# Recognition of 4a-hydroxytetrahydrobiopterin dehydratase by a minibinder

The target is a bacterial 4a-hydroxytetrahydrobiopterin dehydratase.

Target sequence: MTDEQITEQLSQLPGWQREKDAITKTFRFSTYMDGIRFVQQVAEQAEKLNHHPDLHIGYCVVTVSSTTHDSGGITYKDFTLARQIETRKRLMTGTDGESLTPSNWGQSPWSK

Starting binder sequence: MSWARKILEILNFMERAFESGEIEDLARRARRDGPVRVRLPSGPVVTFERMDVRRRRAYAILIVVDRNGRPTRVSFDLTVPRRRRHR

The two are predicted to dock like this:
């Protein structure tokens, strides 16, 4: 993709930024387990698309960074993944209650 | 095992390793011997490329290979409540 094409695609994805040869967004959550649920959604979408990002998993924060190694940079595959991630995030925060949340997931991973 | 499954298994492993105190041994091995390969309870082997554990915080960088053999980088940077270590 050209720099102009990348800029155009990023303009449609609030919070996503170009960092060298990758697109990156940091997602913040009110609880640790919301971040973990989000990681599960990211993992599922990456598997469906057969396009897998780098992840940084912190306390109540997840950073997703996507690049296309075969192409040596950013491609439409990276933007397709980003759009699916955004769609899944909206469903997590704005949908009924079909999210998979085990009854004990409200705890900190280190509080035991 | 799929890439997604490996990510979830690693999350569970990290939680258990912190609860047991095993994470400190893994970090020492990683500093001394380089990358540490760890067998998850379900059988898969993952490589911990770099680990550091100090002052209620855990940090690890892993290489997780997808089904096409392509490496991905996963890092954990977690704050650990102090009370579970001991009195």
């Amino acid at each position: 993709m050209t720099d102009e094409q990348i800029t155009e695609q990023l303009s449609q994805l609030p919070g996503w930024q170009r960092e060298k040869d990758a697109i990156t967004k940091t997602f913040r959550f009110s609880t640790y387990m919301d971040g973990i649920r989000f990681v599960q959604q990211v993992a599922e979408q990456a598997e469906k698309l057969n396009h897998h990002p780098d992840l940084h998993i912190g306390y109540c924060v997840v950073t997703v960074s996507s690049t296309t190694h075969d192409s040596g940079g950013i491609t439409y595959k990276d933007f397709t993944l980003a759009r699916q991630i955004e769609t899944r995030k909206r469903l997590m925060t704005g949908t009924d209650g079909e999210s998979l949340t085990p009854s004990n997931w409200g705890q900190s991973p280190w509080s035991k | 095992m799929s890439w997604a499954r490996k990510i979830l298994e690693i999350l569970n492993f990290m939680e258990r390793a912190f609860e047991s105190g095993e994470i400190e041994d893994l970090a020492r091995r990683a500093r001394r011997d380089g990358p540490v390969r760890v067998r998850l309870p379900s059988g898969p082997v993952v490589t911990f490329e770099r680990m550091d554990v100090r002052r209620r915080r855990a940090y690890a960088i892993l290489i997780v290979v997808d089904r096409n053999g392509r490496p991905t980088r996963v890092s954990f940077d977690l704050t650990v409540p102090r009370r579970r270590r001991h009195r």

All structures and binding outcomes described here are computed predictions, not experimental measurements.

## Arg70 to Lys

When Arg70 of the starting binder is mutated to Lys, predicted binding stays about the same. From the binder's fourth strand, arginine rests against target His69 and forms a salt bridge with target Asp70. Lysine keeps the positive charge but has less reach, and only grazes Asp70. Binder Arg67 also loses its hydrogen bond to target Asn50, and binder Val80 parts from target Trp110. These contacts seem dispensable. The starting design remains the template, the best design so far, on which the next variant is built.

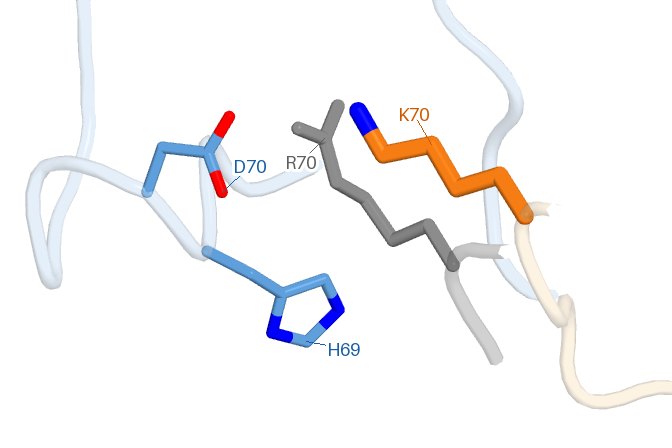
Arg70 to Lys, with the old side chain in gray, the new one in orange, and target His69 and Asp70 in blue. Dashes in these pictures mark polar contacts in a single prediction; some don't hold up in repeat predictions, and the text doesn't count them.

## Leu8 to Arg, Arg73 to Trp, Leu78 to Phe and Thr79 to Pro

In this combined variant, recognition of the target is predicted to improve. In the binder's first helix, Leu8 touches target Gln40, whereas Arg8 finds no lasting partner. In the fourth strand, Trp73 keeps the backbone hydrogen bonds to target Asp54 and Leu55 and also leans against Asp54. Phe78 gives up leucine's contacts with target Gly58 and Trp110. Where Thr79 only brushes target Tyr59, Pro79 settles against target Tyr59 and Trp105.

The binder also shifts, bringing its Ile7 onto target Ala43, while its Arg67 and Val80 lose their links to target Asn50 and Trp110. Proline rings often sit well against aromatic faces, but no single mutation can be credited here. All four pass into the new template.

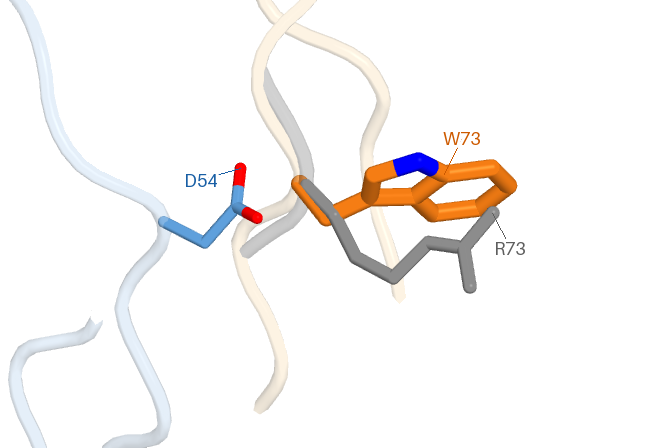
Arg73 to Trp, shown with target Asp54.

## Phe18 to Leu

In the model, Phe18 to Leu leaves the binder no better or worse at binding. Phenylanine, in the first helix, lies against target Pro109 and Trp110, while leucine meets target Tyr32 instead. One hydrophobic contact may compensate for another. The template keeps Phe18.

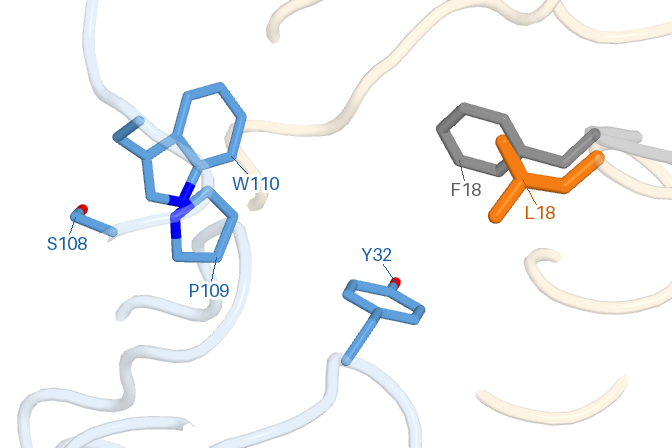
Phe18 to Leu, shown with target Tyr32, Ser108, Pro109 and Trp110.

## Ser75 to Thr

With Ser75 mutated to Thr, binding is expected to persist essentially unchanged. This fourth-strand residue pairs through its backbone with target Leu55 and Ile57, as neighboring strands do in a β-sheet. Threonine preserves the pairing but loses serine's hydrogen bond to target His56, and binder Phe18 leaves target Pro109. The bond to His56 therefore appears to contribute little. Ser75 stays.

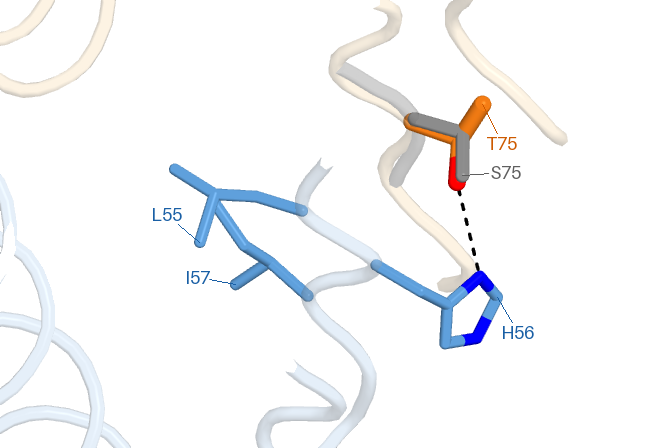
Ser75 to Thr, shown with target Leu55, His56 and Ile57.

## Leu11 to Phe

In the Leu11 to Phe variant, predicted recognition is far poorer. Leucine projects from the binder's first helix onto Ile36 and Val39 of a target helix. With phenylalanine, the binder cannot be placed reliably, so its new contacts are unknown. A plausible inference is that the rigid ring is too bulky for the space between the helices. Leu11 is retained.

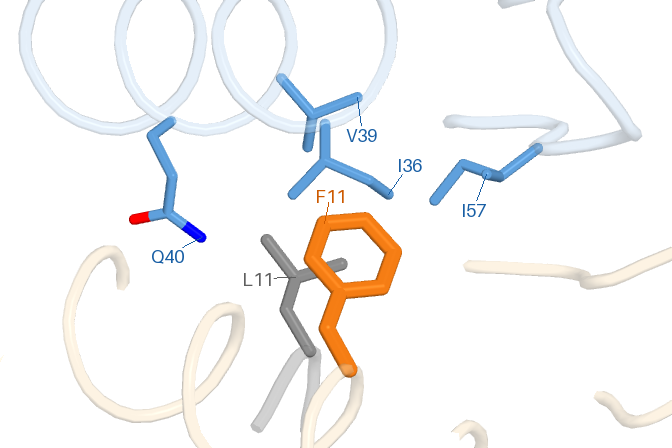
Leu11 to Phe, shown with target Ile36, Val39, Gln40 and Ile57.

## Ser75 to Val

As modelled, Ser75 to Val makes no appreciable difference to binding. Valine maintains the backbone pairing with target Leu55 and Ile57 and replaces the hydrogen bond to target His56 with van der Waals contact. A small side chain, polar or not, seems sufficient here. The template is unchanged.

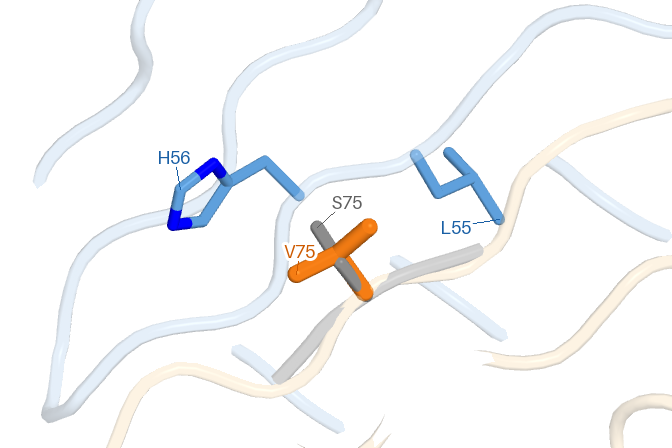
Ser75 to Val, shown with target Leu55 and His56.

## Ile7 to Val

When Ile7 is mutated to Val, binding is predicted to weaken. Either residue reaches target Ala43 from the first helix, but with valine, nearby binder Ala4 loses both its packing and its backbone hydrogen bond with target Glu47. Isoleucine's extra carbon may help seat the start of the helix. The template keeps Ile7.

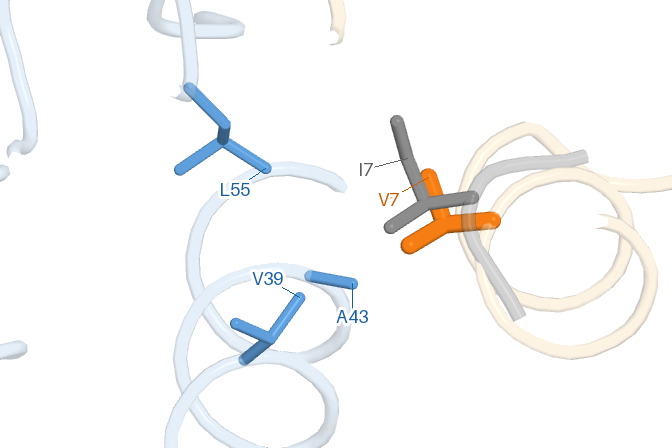
Ile7 to Val, shown with target Val39, Ala43 and Leu55.

## Met14 to Ile

In the Met14 to Ile variant, computed recognition is poorer. Methionine extends from the first helix to target Trp110, whereas isoleucine makes no persistent contact with the target. Binder Phe18 also loses target Pro109. The shorter, branched side chain probably cannot follow methionine's flexible path to this target loop. Met14 stays.

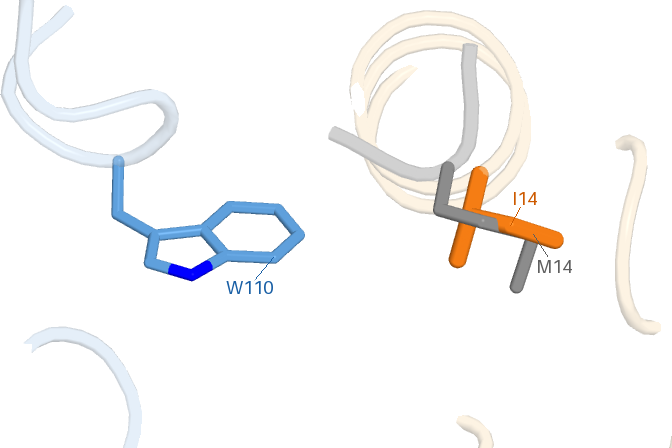
Met14 to Ile, shown with target Trp110.

## Asp66 to Asn

In the model, Asp66 to Asn leaves binding much as it is. From the binder's third strand, both residues lie against target His52 and hydrogen-bond to it. Shape and hydrogen-bonding ability thus seem to matter more than negative charge. The template retains Asp66.

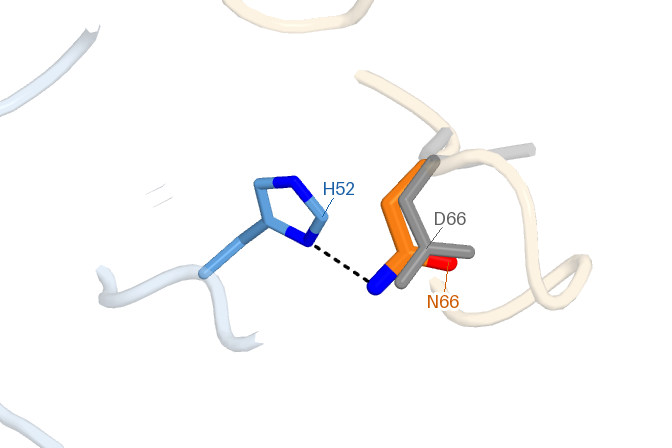
Asp66 to Asn, shown with target His52.

## Glu15 to Arg, Asp66 to Ala, Phe76 to Tyr and Asp77 to Ala

When these four mutations are applied together, predicted binding weakens sharply. In the template, Glu15 touches target Trp110, Asp66 hydrogen-bonds to target His52, Phe76 rests on target Ile57, and Asp77 pairs through its backbone with target Ile57 and Tyr59.

The variant has no dependable placement on the target. It reverses a charge, strips away two further carboxylates and adds a hydroxyl at a hydrophobic contact. Any of these could be responsible, and none is carried forward.

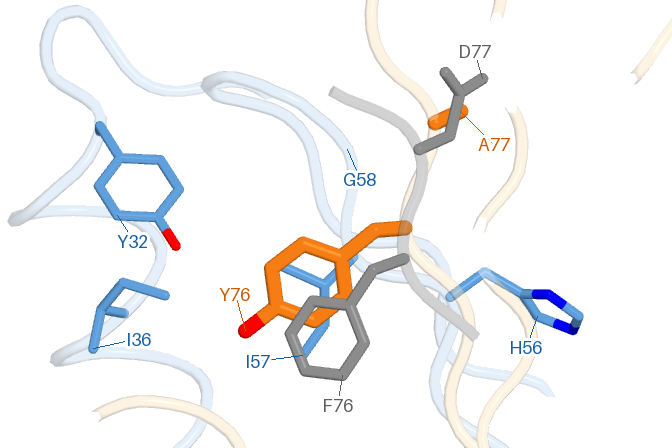
Asp77 to Ala and Phe76 to Tyr, shown with target Tyr32, Ile36, His56, Ile57 and Gly58.

## Trp73 to Arg

In the Trp73 to Arg variant, which restores the starting residue, predicted recognition is better. The contacts do not explain the gain, since both residues lie against target Asp54 and make the same backbone hydrogen bonds to it and to target Leu55. A positive charge may simply suit the acidic neighbor better than an indole ring does. Arg73 enters the template.

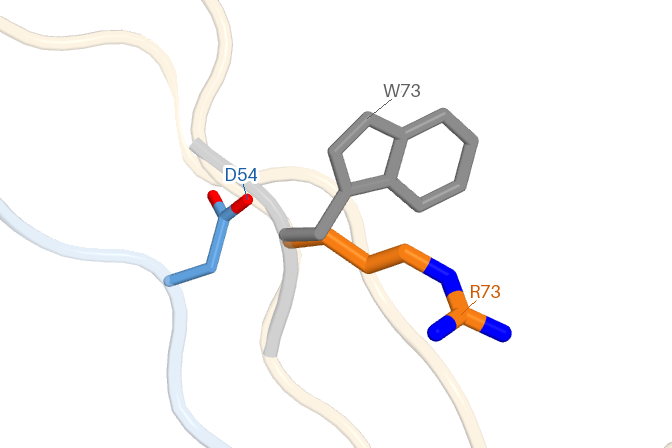
Trp73 to Arg, shown with target Asp54.

## Met14 to Glu

As modelled, Met14 to Glu leaves the binder far worse at binding. In the current template, methionine only skims target Trp110, and glutamate makes similarly faint contact with target Tyr32 and Trp110. So small a change in contacts hardly accounts for the loss. The likely cost is removing water from a carboxylate in hydrophobic surroundings. Met14 is kept.

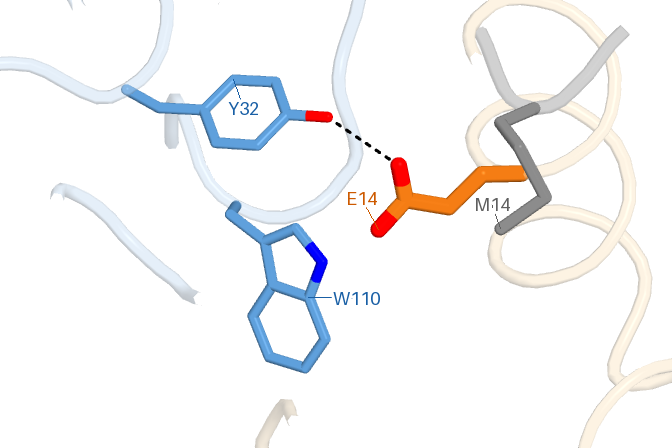
Met14 to Glu, shown with target Tyr32 and Trp110.

## Leu11 to Ala

When Leu11 is mutated to Ala, binding is expected to weaken greatly. Alanine still touches target Ile36 but no longer reaches target Val39. Binder Trp3 loses target Leu55, although binder Glu15 gains contact with target Met33. The truncation probably leaves a gap between the helices and, taken with the phenylalanine variant, suggests a site sized for leucine. The template keeps Leu11.

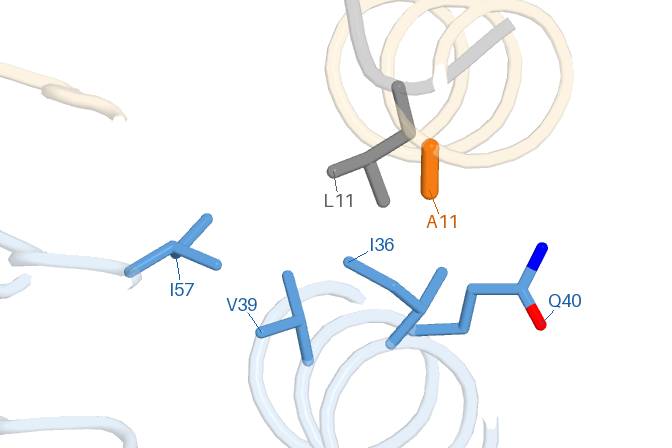
Leu11 to Ala, shown with target Ile36, Val39, Gln40 and Ile57.

## Met14 to Ile, with Arg73 present

In the Met14 to Ile variant of the current template, predicted recognition is far poorer. Methionine's light touch on target Trp110 disappears, and isoleucine again finds no stable partner. The penalty seems out of proportion to that contact, so methionine may also support the binder's own helix or its internal packing. Met14 remains.

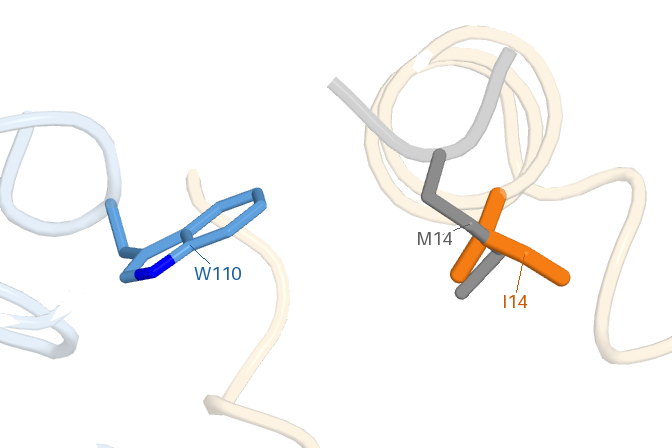
Met14 to Ile, shown with target Trp110.

## Ser75 to Ile

In the model, Ser75 to Ile leaves the binder worse at binding. Like valine, isoleucine keeps the strand pairing and touches target His56 without hydrogen-bonding to it. Binder Asp77 now bonds to that histidine, but binder Trp3 loses target Leu55. Since threonine and valine are tolerated, albeit in an earlier template, extra bulk is a likelier cause than branching or lost polarity. Ser75 stays.

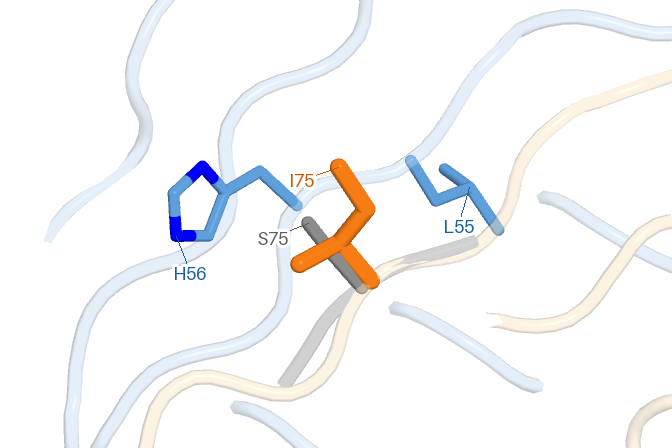
Ser75 to Ile, shown with target Leu55 and His56.

## Phe18 to Leu, with Arg73 present

When Phe18 to Leu is applied to the current template, predicted binding strengthens. This time leucine keeps phenylalanine's contact with target Trp110. Binder Leu11 gains target Ile57, while binder Asp77 ceases to lie against target His56. The smaller side chain may let the helix settle more favorably, though its neutral result alongside Trp73 suggests that the benefit depends on context. Leu18 joins the template.

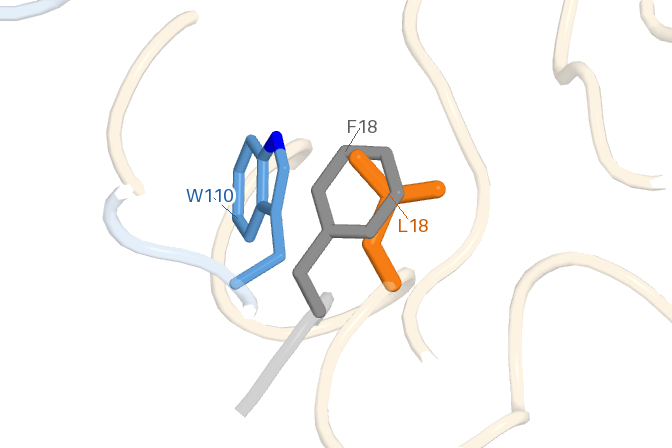
Phe18 to Leu, shown with target Trp110 and with the old binder superimposed on the new pose.

## Ala4 to Asp

In the Ala4 to Asp variant, computed recognition is much poorer. Alanine, near the start of the first helix, sits against target Ala43. Aspartate keeps that contact but brings its negative charge close to target Glu47. Binder Trp3, Leu11 and Phe78 lose contact with target Leu55, Ile57 and Tyr32, respectively, which suggests that the repulsion disturbs even distant parts of the interface. Ala4 is retained.

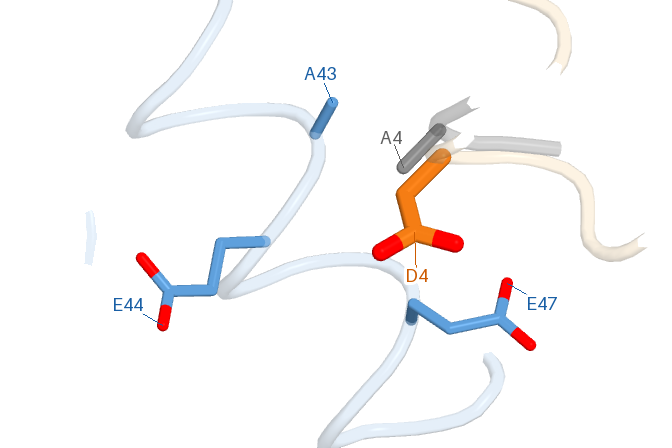
Ala4 to Asp, shown with target Ala43, Glu44 and Glu47.

## Phe78 to Leu

As modelled, Phe78 to Leu, a return to the starting residue, leaves the binder better at binding. In this template, phenylalanine contacts target Tyr32, Ile57, Gly58 and Trp110. Leucine keeps Tyr32 and Gly58, releases the others and adds target Tyr59. Elsewhere, binder Ala4 gains target Glu47 and binder Leu11 loses target Ile57. Fit seems to matter more here than breadth of contact. Leu78 is carried forward.

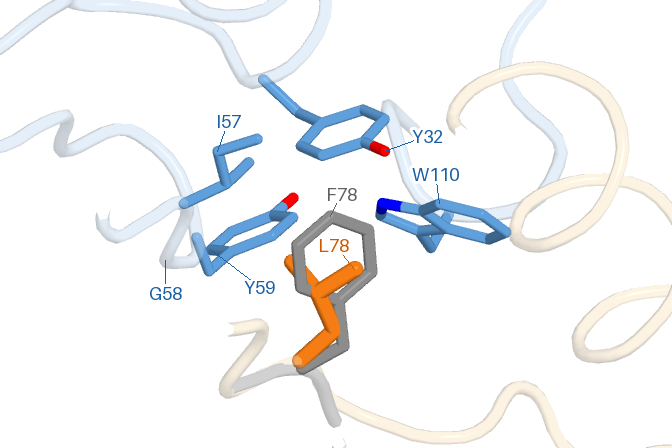
Phe78 to Leu, shown with target Tyr32, Ile57, Gly58, Tyr59 and Trp110.

## The resulting design

The Phe78 to Leu variant is the best design overall. Its interface is modelled with confidence, and it is predicted to bind far better than the start. Its net mutations are Leu8 to Arg, Phe18 to Leu and Thr79 to Pro.

Final binder sequence: MSWARKIREILNFMERALESGEIEDLARRARRDGPVRVRLPSGPVVTFERMDVRRRRAYAILIVVDRNGRPTRVSFDLPVPRRRRHR

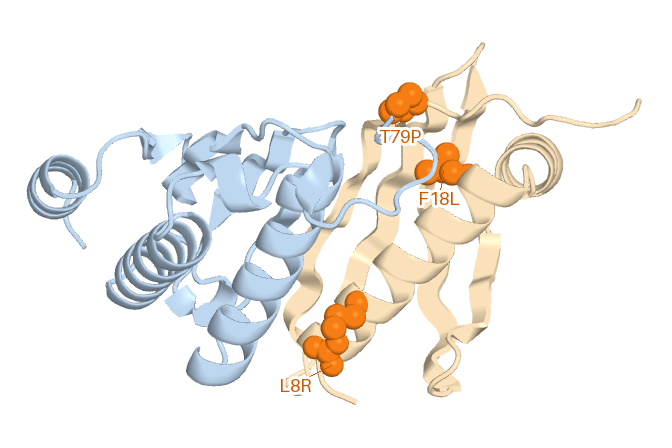
The whole final complex, with the target in pale blue, the binder in pale orange, and side chains that differ from the start as orange spheres.

## What the target wants from a binder

The predictions favor a binder that pairs a strand with target Asp54 to Ile57 and lays a hydrophobic helix face alongside. On that helix, Trp3 spans target Ala43, Ala46, His52, Pro53 and Leu55, although it is never varied. The preferred residues are a small, uncharged alanine at position 4, isoleucine rather than valine at 7, leucine at 11 against target Ile36 and Val39, and flexible methionine at 14. At 18, leucine matches or surpasses phenylalanine, depending on the template.

On the binder's strand, the predictions favor arginine at 73 beside target Asp54, a small side chain at 75, and leucine at 78. Phe76 covers target Ile57 and Pro79 meets target Tyr59, but neither is tested alone. Binder positions 66 and 70 tolerate conservative polar replacements.

The changes to avoid are an acidic residue at binder position 4 near target Glu47, a much larger or smaller residue at 11, an acidic or β-branched one at 14, and the bulk of isoleucine at 75.